# A nanobody against a Mitsuokella STAS domain-containing protein

The target is a STAS domain-containing protein from Mitsuokella.

Target sequence: MKYVFISDDTATVAVDGRYDLVRNVEVTKEIQDALGQGCRRIHIDLSKTTYIDSSVEWSWIRMYRRVGDTNFRLSGASGMVLDALRTAKFDKWIR

Starting nanobody, numbered sequentially rather than by an antibody scheme: QVKLQQSGGGLVQPGGSLRLSCAASESLSSFVLVGWYRQAPGNQRELVATIASDGRIYYADSVKGRFTISRDNAKNTVYLQMNNLEPGDTAVYYCNLVRKSDEFWFENYWGQGTQVTVSS

Predicted complex (target, then binder):
């Protein structure tokens, strides 16, 4: 896996730079594989991410619905990425 | 079912050119990404070039300036113009089209692959 790291039951996503449509296609495949291996939690680590697009937000909504609200979290957002999260009302998952 | 028919490829000398084509059985506008991957023996399949639905084009660093991706929406065809070919470009080239699924997944459609061989 290039973007997803598994520890215990948590699949952690880390994208360095632009988390755009191309990366999102690859990330969602890796998340699907991790859930198939028994992961129950998804953590999106945005500490090195400098850009997100609407396709990523669309996919995160479906991820949290799949694993449940308490099993999905975001962390590390700053700058334009943090602004985008607040605009989309995703800041409730920053924990 | 989306059907992809690839054409082009073959044997060329270093510095030569080839053009790959991929004709889809559906409108290219129904896909969020249309592009090309390649796989050399012993390696993982790698992205070569892709066009996003917003018009953005992506190239692998190793092909920038030498390869040009394009599309013809009227013919539902994606092209890869490969110039100044090097032995390191030797691989099977795969057309790839990506569409959103009803869940959070993407559906990937792959062409049959075509061999490109660059040798002196």
């Amino acid at each position: 896996m290039k973007y997803v790291f598994i520890s215990d039951d948590t699949a952690t996503v880390a994208v360095d730079g632009r988390y755009d449509l191309v990366r999102n296609v690859e990330v969602t495949k890796e998340i699907q594989d991790a859930l198939g291996q028994g992961c129950r939690r998804i953590h999106i680590d945005l500490s090195k991410t400098t850009y997100i697009d609407s396709s990523v937000e669309w996919s995160w909504i479906r991820m949290y619905r799949r694993v449940g609200d308490t099993n999905f979290r975001l962390s590390g957002a700053s700058g334009m990425v943090l602004d985008a999260l607040r605009t989309a009302k995703f800041d409730k998952w920053i924990r | 079912q989306v059907k992809l028919q690839q054409s082009g490829g073959g044997l060329v000398q270093p510095g030569g050119s080839l053009r790959l084509s991929c004709a889809a059985s559906e409108s290219l506008s129904s896909f969020v990404l249309v592009g090309w991957y390649r796989q050399a023996p012993g390696n993982q399949r790698e992205l070569v070039a892709t066009i996003a639905s917003d018009g953005r084009i992506y190239y692998a660093d190793s092909v920038k300036g030498r390869f040009t991706i394009s599309r013809d929406n009227a013919k539902n065809t994606v092209y890869l113009q490969m110039n100044n070919l090097e032995p390191g470009d030797t691989a099977v080239y795969y057309c790839n089209l990506v569409r959103k699924s009803d869940e959070f997944w993407f559906e990937n459609y792959w062409g049959q692959g075509t061999q490109v061989t660059v040798s002196s």

All structures and binding effects here were predicted from modelled interfaces, not measured.

## CDR3 and the target's helices

The first mutant combined K100->N and F106->I in the binder's CDR3. K100 had rested on target W58, and F106 on target L21, N24, V25, T28 and W58. Put simply, the pair made the binder stick far less tightly in the prediction. No reliable pose emerged. Both replacements were smaller and may have left W58 poorly covered, but their effects could not be separated.

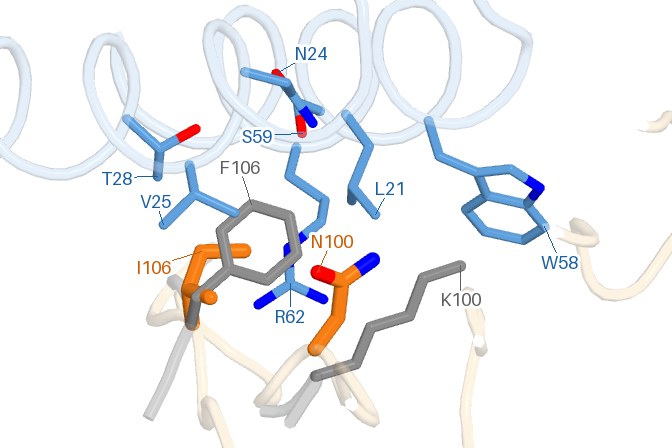
Binder F106->I and K100->N near target L21, N24, V25, T28 and W58, with old side chains gray, new ones orange and target residues blue. Dashes in these pictures mark polar contacts in a single prediction; a bond that most other predictions lack is treated as absent in the text.

The next mutant paired F106->I with Y58->L in CDR2, where the tyrosine had touched target D20 and V22. Following these substitutions, the target was predicted to be bound far worse than by the incumbent, still the starting design. Again the pose was uncertain. Suspicion fell on the shared substitution, since a branched isoleucine cannot reproduce a broad, flat ring.

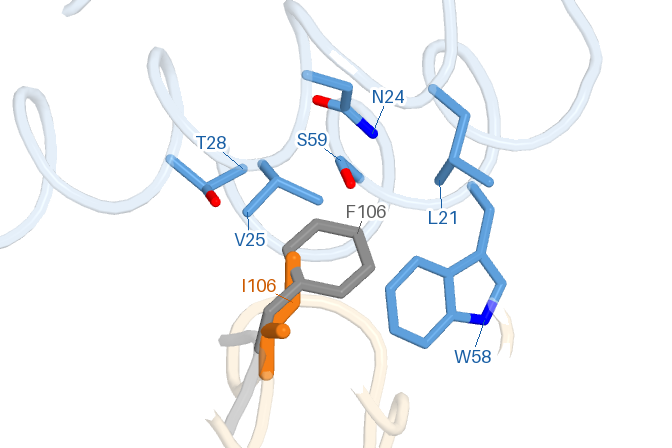
Binder F106->I, overlaid on the earlier pose, near target L21, N24, V25, T28 and W58.

V98->A shortened a CDR3 side chain that had packed against target V25. This variant was a drop, with far weaker predicted binding. It gave no dependable pose to interpret, though in this background the valine's bulk may have helped seat V25.

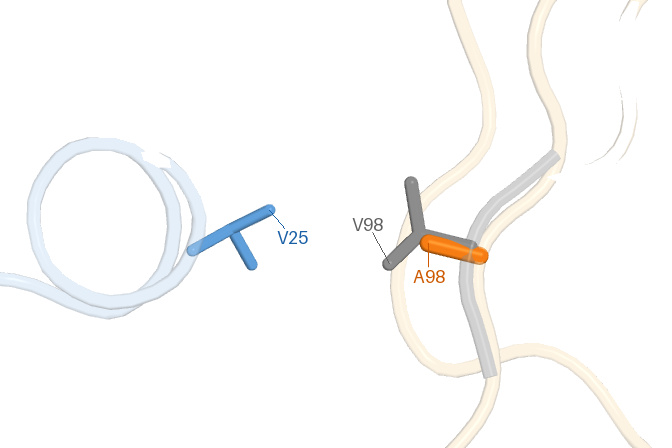
Binder V98->A, overlaid on the earlier pose, beside target V25.

N108->Q lengthened a CDR3 residue that had only grazed target V25. Put simply, it tightened predicted binding, and the mutant became the incumbent. Q108 packed on V25, probably because its extra methylene supplied the reach. Elsewhere, binder F104 gained target Q32 and L35, binder R56 hydrogen-bonded to target Y51, and binder Y58 left target V22.

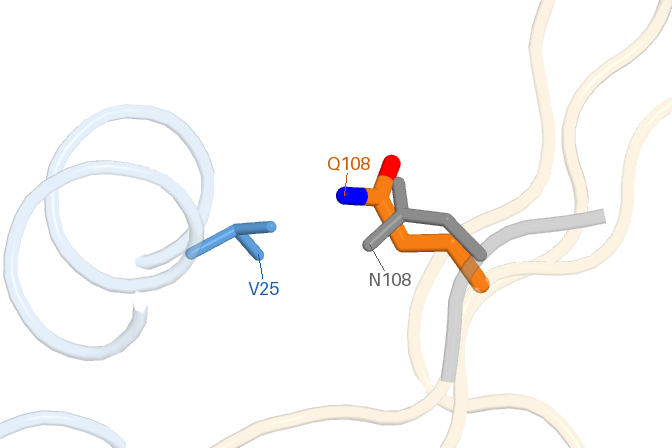
Binder N108->Q beside target V25.

## CDR1 and CDR2 near target L21 and V22

L33->V in CDR1 came with K100->R in CDR3. The leucine had contacted target L21 and V22, and the lysine target W58. With both changed, the target was predicted to be bound far worse than by the incumbent. The model settled on no trustworthy pose. Valine may have been too short, or arginine's broad tip may have fitted poorly despite preserving the charge.

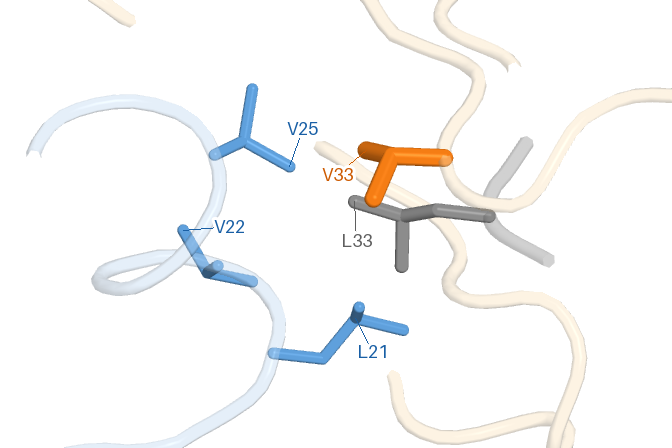
Binder L33->V near target L21, V22 and V25.

A52->T and Y58->T both altered CDR2. A52 had brushed target L21, while Y58 no longer had a steady partner. This variant was a keeper, predicted to bind better, and became the incumbent. T52 still only brushed L21, T58 made no lasting contact, and binder R56 lost its hydrogen bond to target Y51. The contacts did not explain the gain.

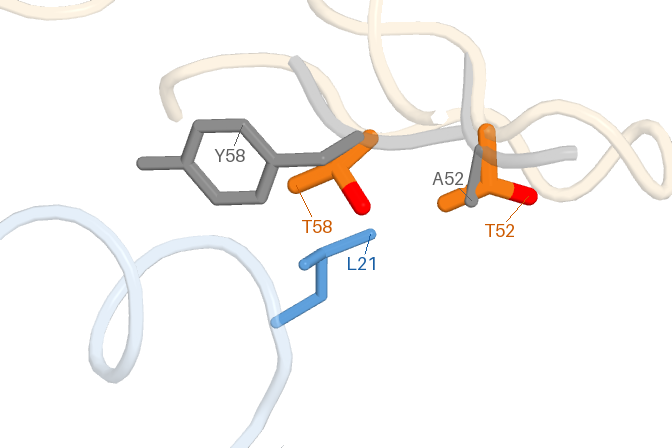
Binder A52->T and Y58->T, with target L21.

## The middle of CDR3

E103->D and F104->G shortened neighbouring binder residues. E103 had formed a salt bridge with target R66. F104 had packed among target T28, I31, Q32, L35, R62 and M63, with a backbone hydrogen bond to target S59. Put simply, the pair loosened predicted binding. D103 hardly reached R66, and G104 only skimmed target W58 and R62. New contacts, including binder Y37 with target E26 and binder W105 with R66, apparently could not repay the lost ring and salt bridge.

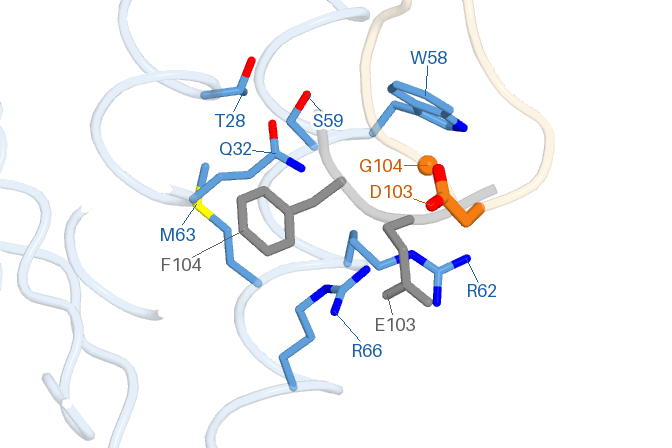
Binder F104->G and E103->D near target T28, Q32, R62, M63 and R66.

K100->H and S101->L changed binder residues facing target W58, which the lysine had packed on and the serine had grazed. Following these substitutions, the target was expected to be bound far worse than by the incumbent. Neither new residue held a steady contact. Despite some gains elsewhere, binder V32 lost target L21, and binder F104 lost target T28 and I31, suggesting that the loop had shifted unfavorably.

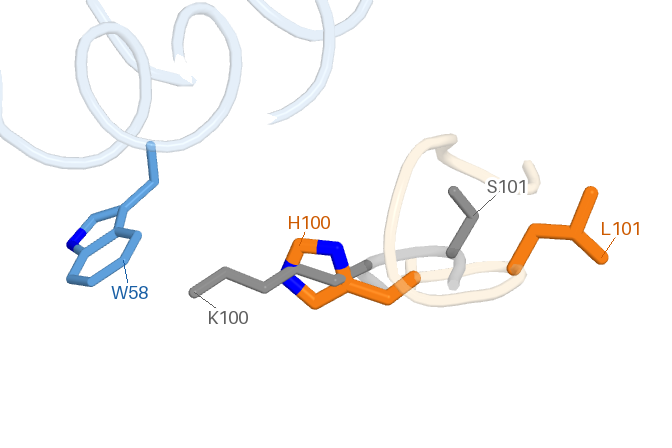
Binder K100->H and S101->L beside target W58.

K100->E reversed the charge beside target W58, while E107->D shortened a binder residue with no steady partner. This variant was neither gain nor loss, with predicted binding about the same, and the incumbent stayed. Neither new residue engaged the target steadily, and binder F106 lost target T28 and W58. Lysine at binder position 100 was therefore not indispensable, and its loss alone was an unlikely explanation for the earlier declines.

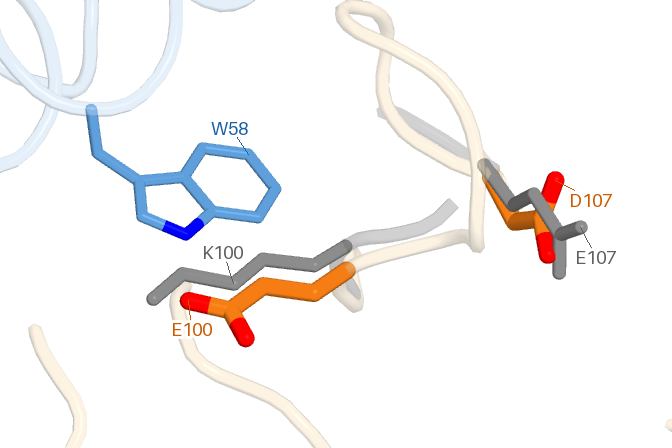
Binder K100->E and E107->D, with target W58.

## The base of the binding loops

T50->A in CDR2 was combined with V98->A in CDR3. T50 had lightly touched target V22, and V98 had packed on target V25. Put simply, the pair made the binder stick more tightly in the model, and it became the incumbent. Both alanines kept those contacts. Binder T52 now packed on target L21, and the binder's framework residue Y37 both packed on and hydrogen-bonded to target E26.

Smaller side chains may have allowed a closer approach. Yet V98->A alone had been strongly unfavorable in the starting design, so its effect seemed to depend on context, perhaps on A50 or on Q108 sharing the contact with V25.

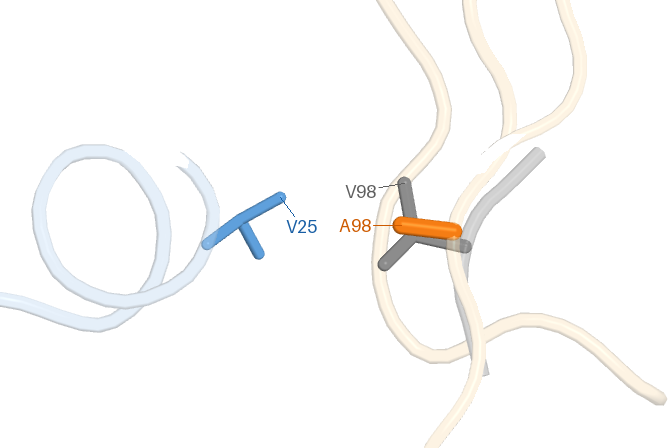
Binder V98->A beside target V25.

## The aromatic stretch of CDR3 and its partners

E103->W and F104->Y replaced the binder's salt bridge partner for target R66 and the ring lying between target I31 and M63. Following these substitutions, the target was predicted to be bound far worse than by the incumbent. W103 only grazed target R62, Y104 kept just target Q32, and binder W105 gained target W58 and S59. The added bulk and hydroxyl probably displaced this stretch of the loop.

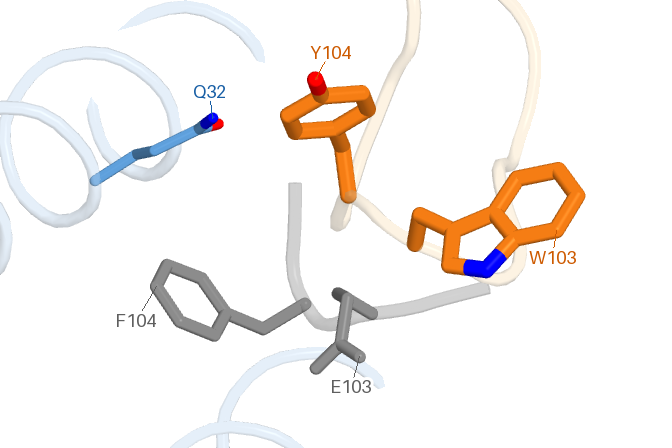
Binder F104->Y and E103->W beside target Q32, with the old binder overlaid on the new pose.

T52->L altered the CDR2 contact with target L21, and E103->H removed the acid paired with target R66. This variant brought no gain and no loss in predicted binding, so the incumbent stayed. L52 still packed on L21, while H103 merely brushed target W58 and R62. Either the salt bridge mattered little or the leucine compensated for it.

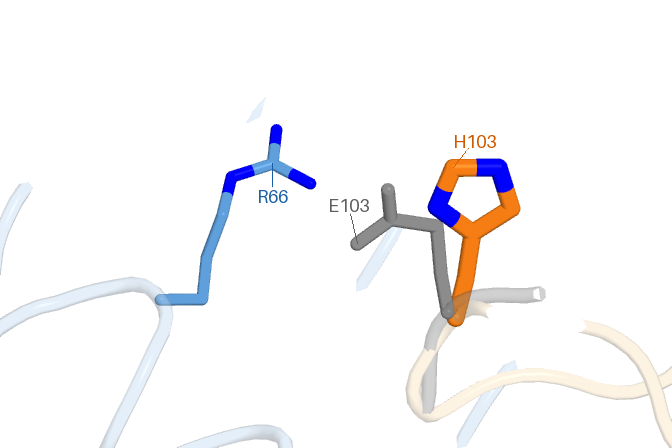
Binder E103->H near target R66.

W105->Y changed a CDR3 residue that had lain against target T28 and Q32. Put simply, this single substitution made predicted binding far weaker. No convincing pose remained. Tryptophan's larger ring system probably covered the helix or supported the loop in a way tyrosine could not.

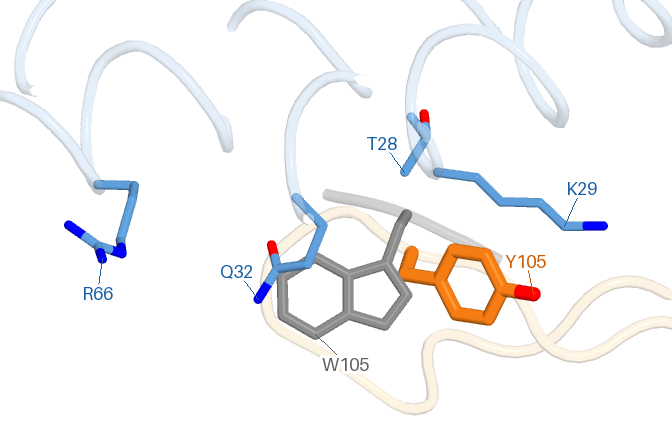
Binder W105->Y near target T28, K29, Q32 and R66.

R56->H in CDR2 accompanied F106->Q in CDR3. R56 had formed a salt bridge with target D20, close to the like charge of target R18. F106 had packed on target L21, N24, V25 and W58. After these substitutions, the target was expected to be bound far worse than by the incumbent. The pose could not be resolved. A polar amide likely suited this largely hydrophobic patch poorly, although losing the arginine may also have contributed.

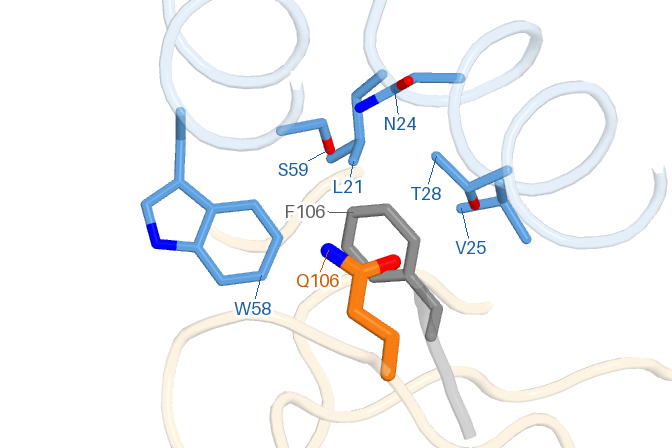
Binder F106->Q, overlaid on the earlier pose, near target L21, N24, V25 and W58.

L33->Y enlarged the CDR1 residue on target V22, and F104->L removed the CDR3 ring between the target's helices. This variant was a drop, predicted to bind far worse. Y33 reached target V25 as well as V22, but L104 contacted only target R62, and binder E103 lost its salt bridge to target R66. Hydrophobicity alone seemed insufficient at binder position 104, though the larger Y33 could also have disturbed the fit.

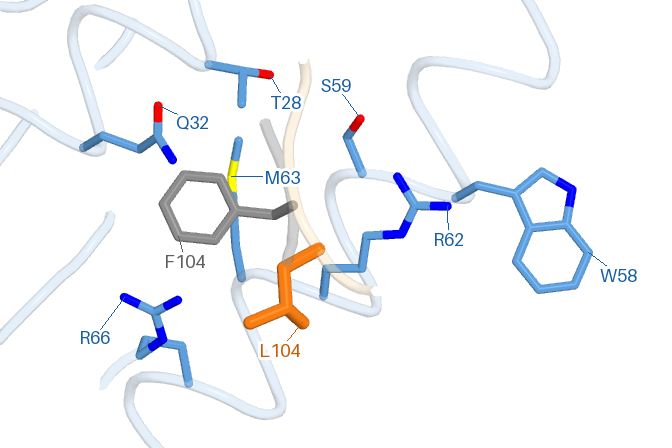
Binder F104->L near target T28, Q32, R62, M63 and R66.

F104->Y and F106->Y each added a hydroxyl to a binder ring, the first packed between target I31 and M63, the second between target L21 and W58. Put simply, the pair weakened predicted binding. Y106 kept its contacts, added target T28 and hydrogen-bonded to target N24. Y104 retained only its packing on target Q32, with a backbone hydrogen bond to target R62, and the salt bridge from binder E103 to target R66 disappeared. Position 104 was thus the likelier source of the loss.

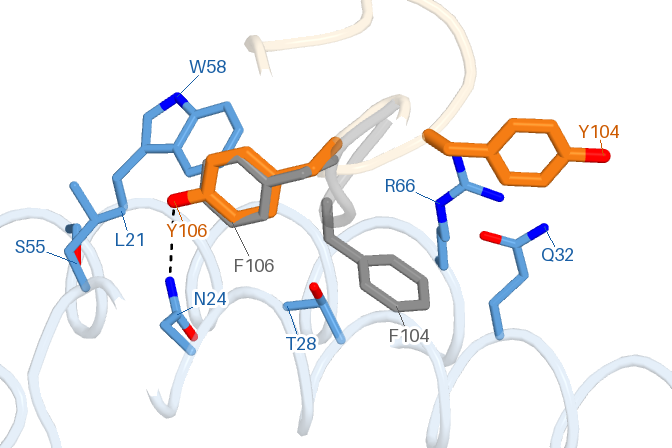
Binder F106->Y and F104->Y near target L21, N24, T28, Q32 and W58.

## What the target wants

The best design carried T50->A, A52->T, Y58->T, V98->A and N108->Q. It had a confidently modelled interface and was predicted to bind far better than the start.

Final sequence: QVKLQQSGGGLVQPGGSLRLSCAASESLSSFVLVGWYRQAPGNQRELVAAITSDGRITYADSVKGRFTISRDNAKNTVYLQMNNLEPGDTAVYYCNLARKSDEFWFEQYWGQGTQVTVSS

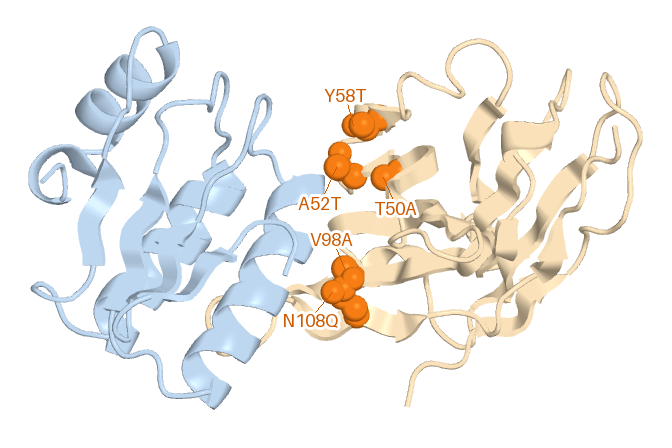
The whole final complex, with the target pale blue, the binder pale orange and side chains that differ from the start as orange spheres.

The predictions favored an aromatic core in the binder's CDR3: phenylalanine at 104 among target I31, L35, R62 and M63, tryptophan at 105 on target T28 and Q32, and phenylalanine at 106 on target L21, V25 and W58. Every mutant that altered this core fared worse, although only W105->Y was tested alone.

Around the core, they favored glutamine at binder position 108 to reach target V25, leucine at 33 on target V22, and threonines at 52 and 58 as a pair. Alanines at 50 and 98 helped together in that background, with binder Y37 meeting target E26. The best design also kept binder R56 against target D20 and binder E103 against target R66, though the latter pairing and binder K100 could each be replaced alongside another substitution without a clear cost.

The predictions argued against shrinking the core rings, adding a hydroxyl at binder position 104, or assuming that alanine at 98 would suit every background.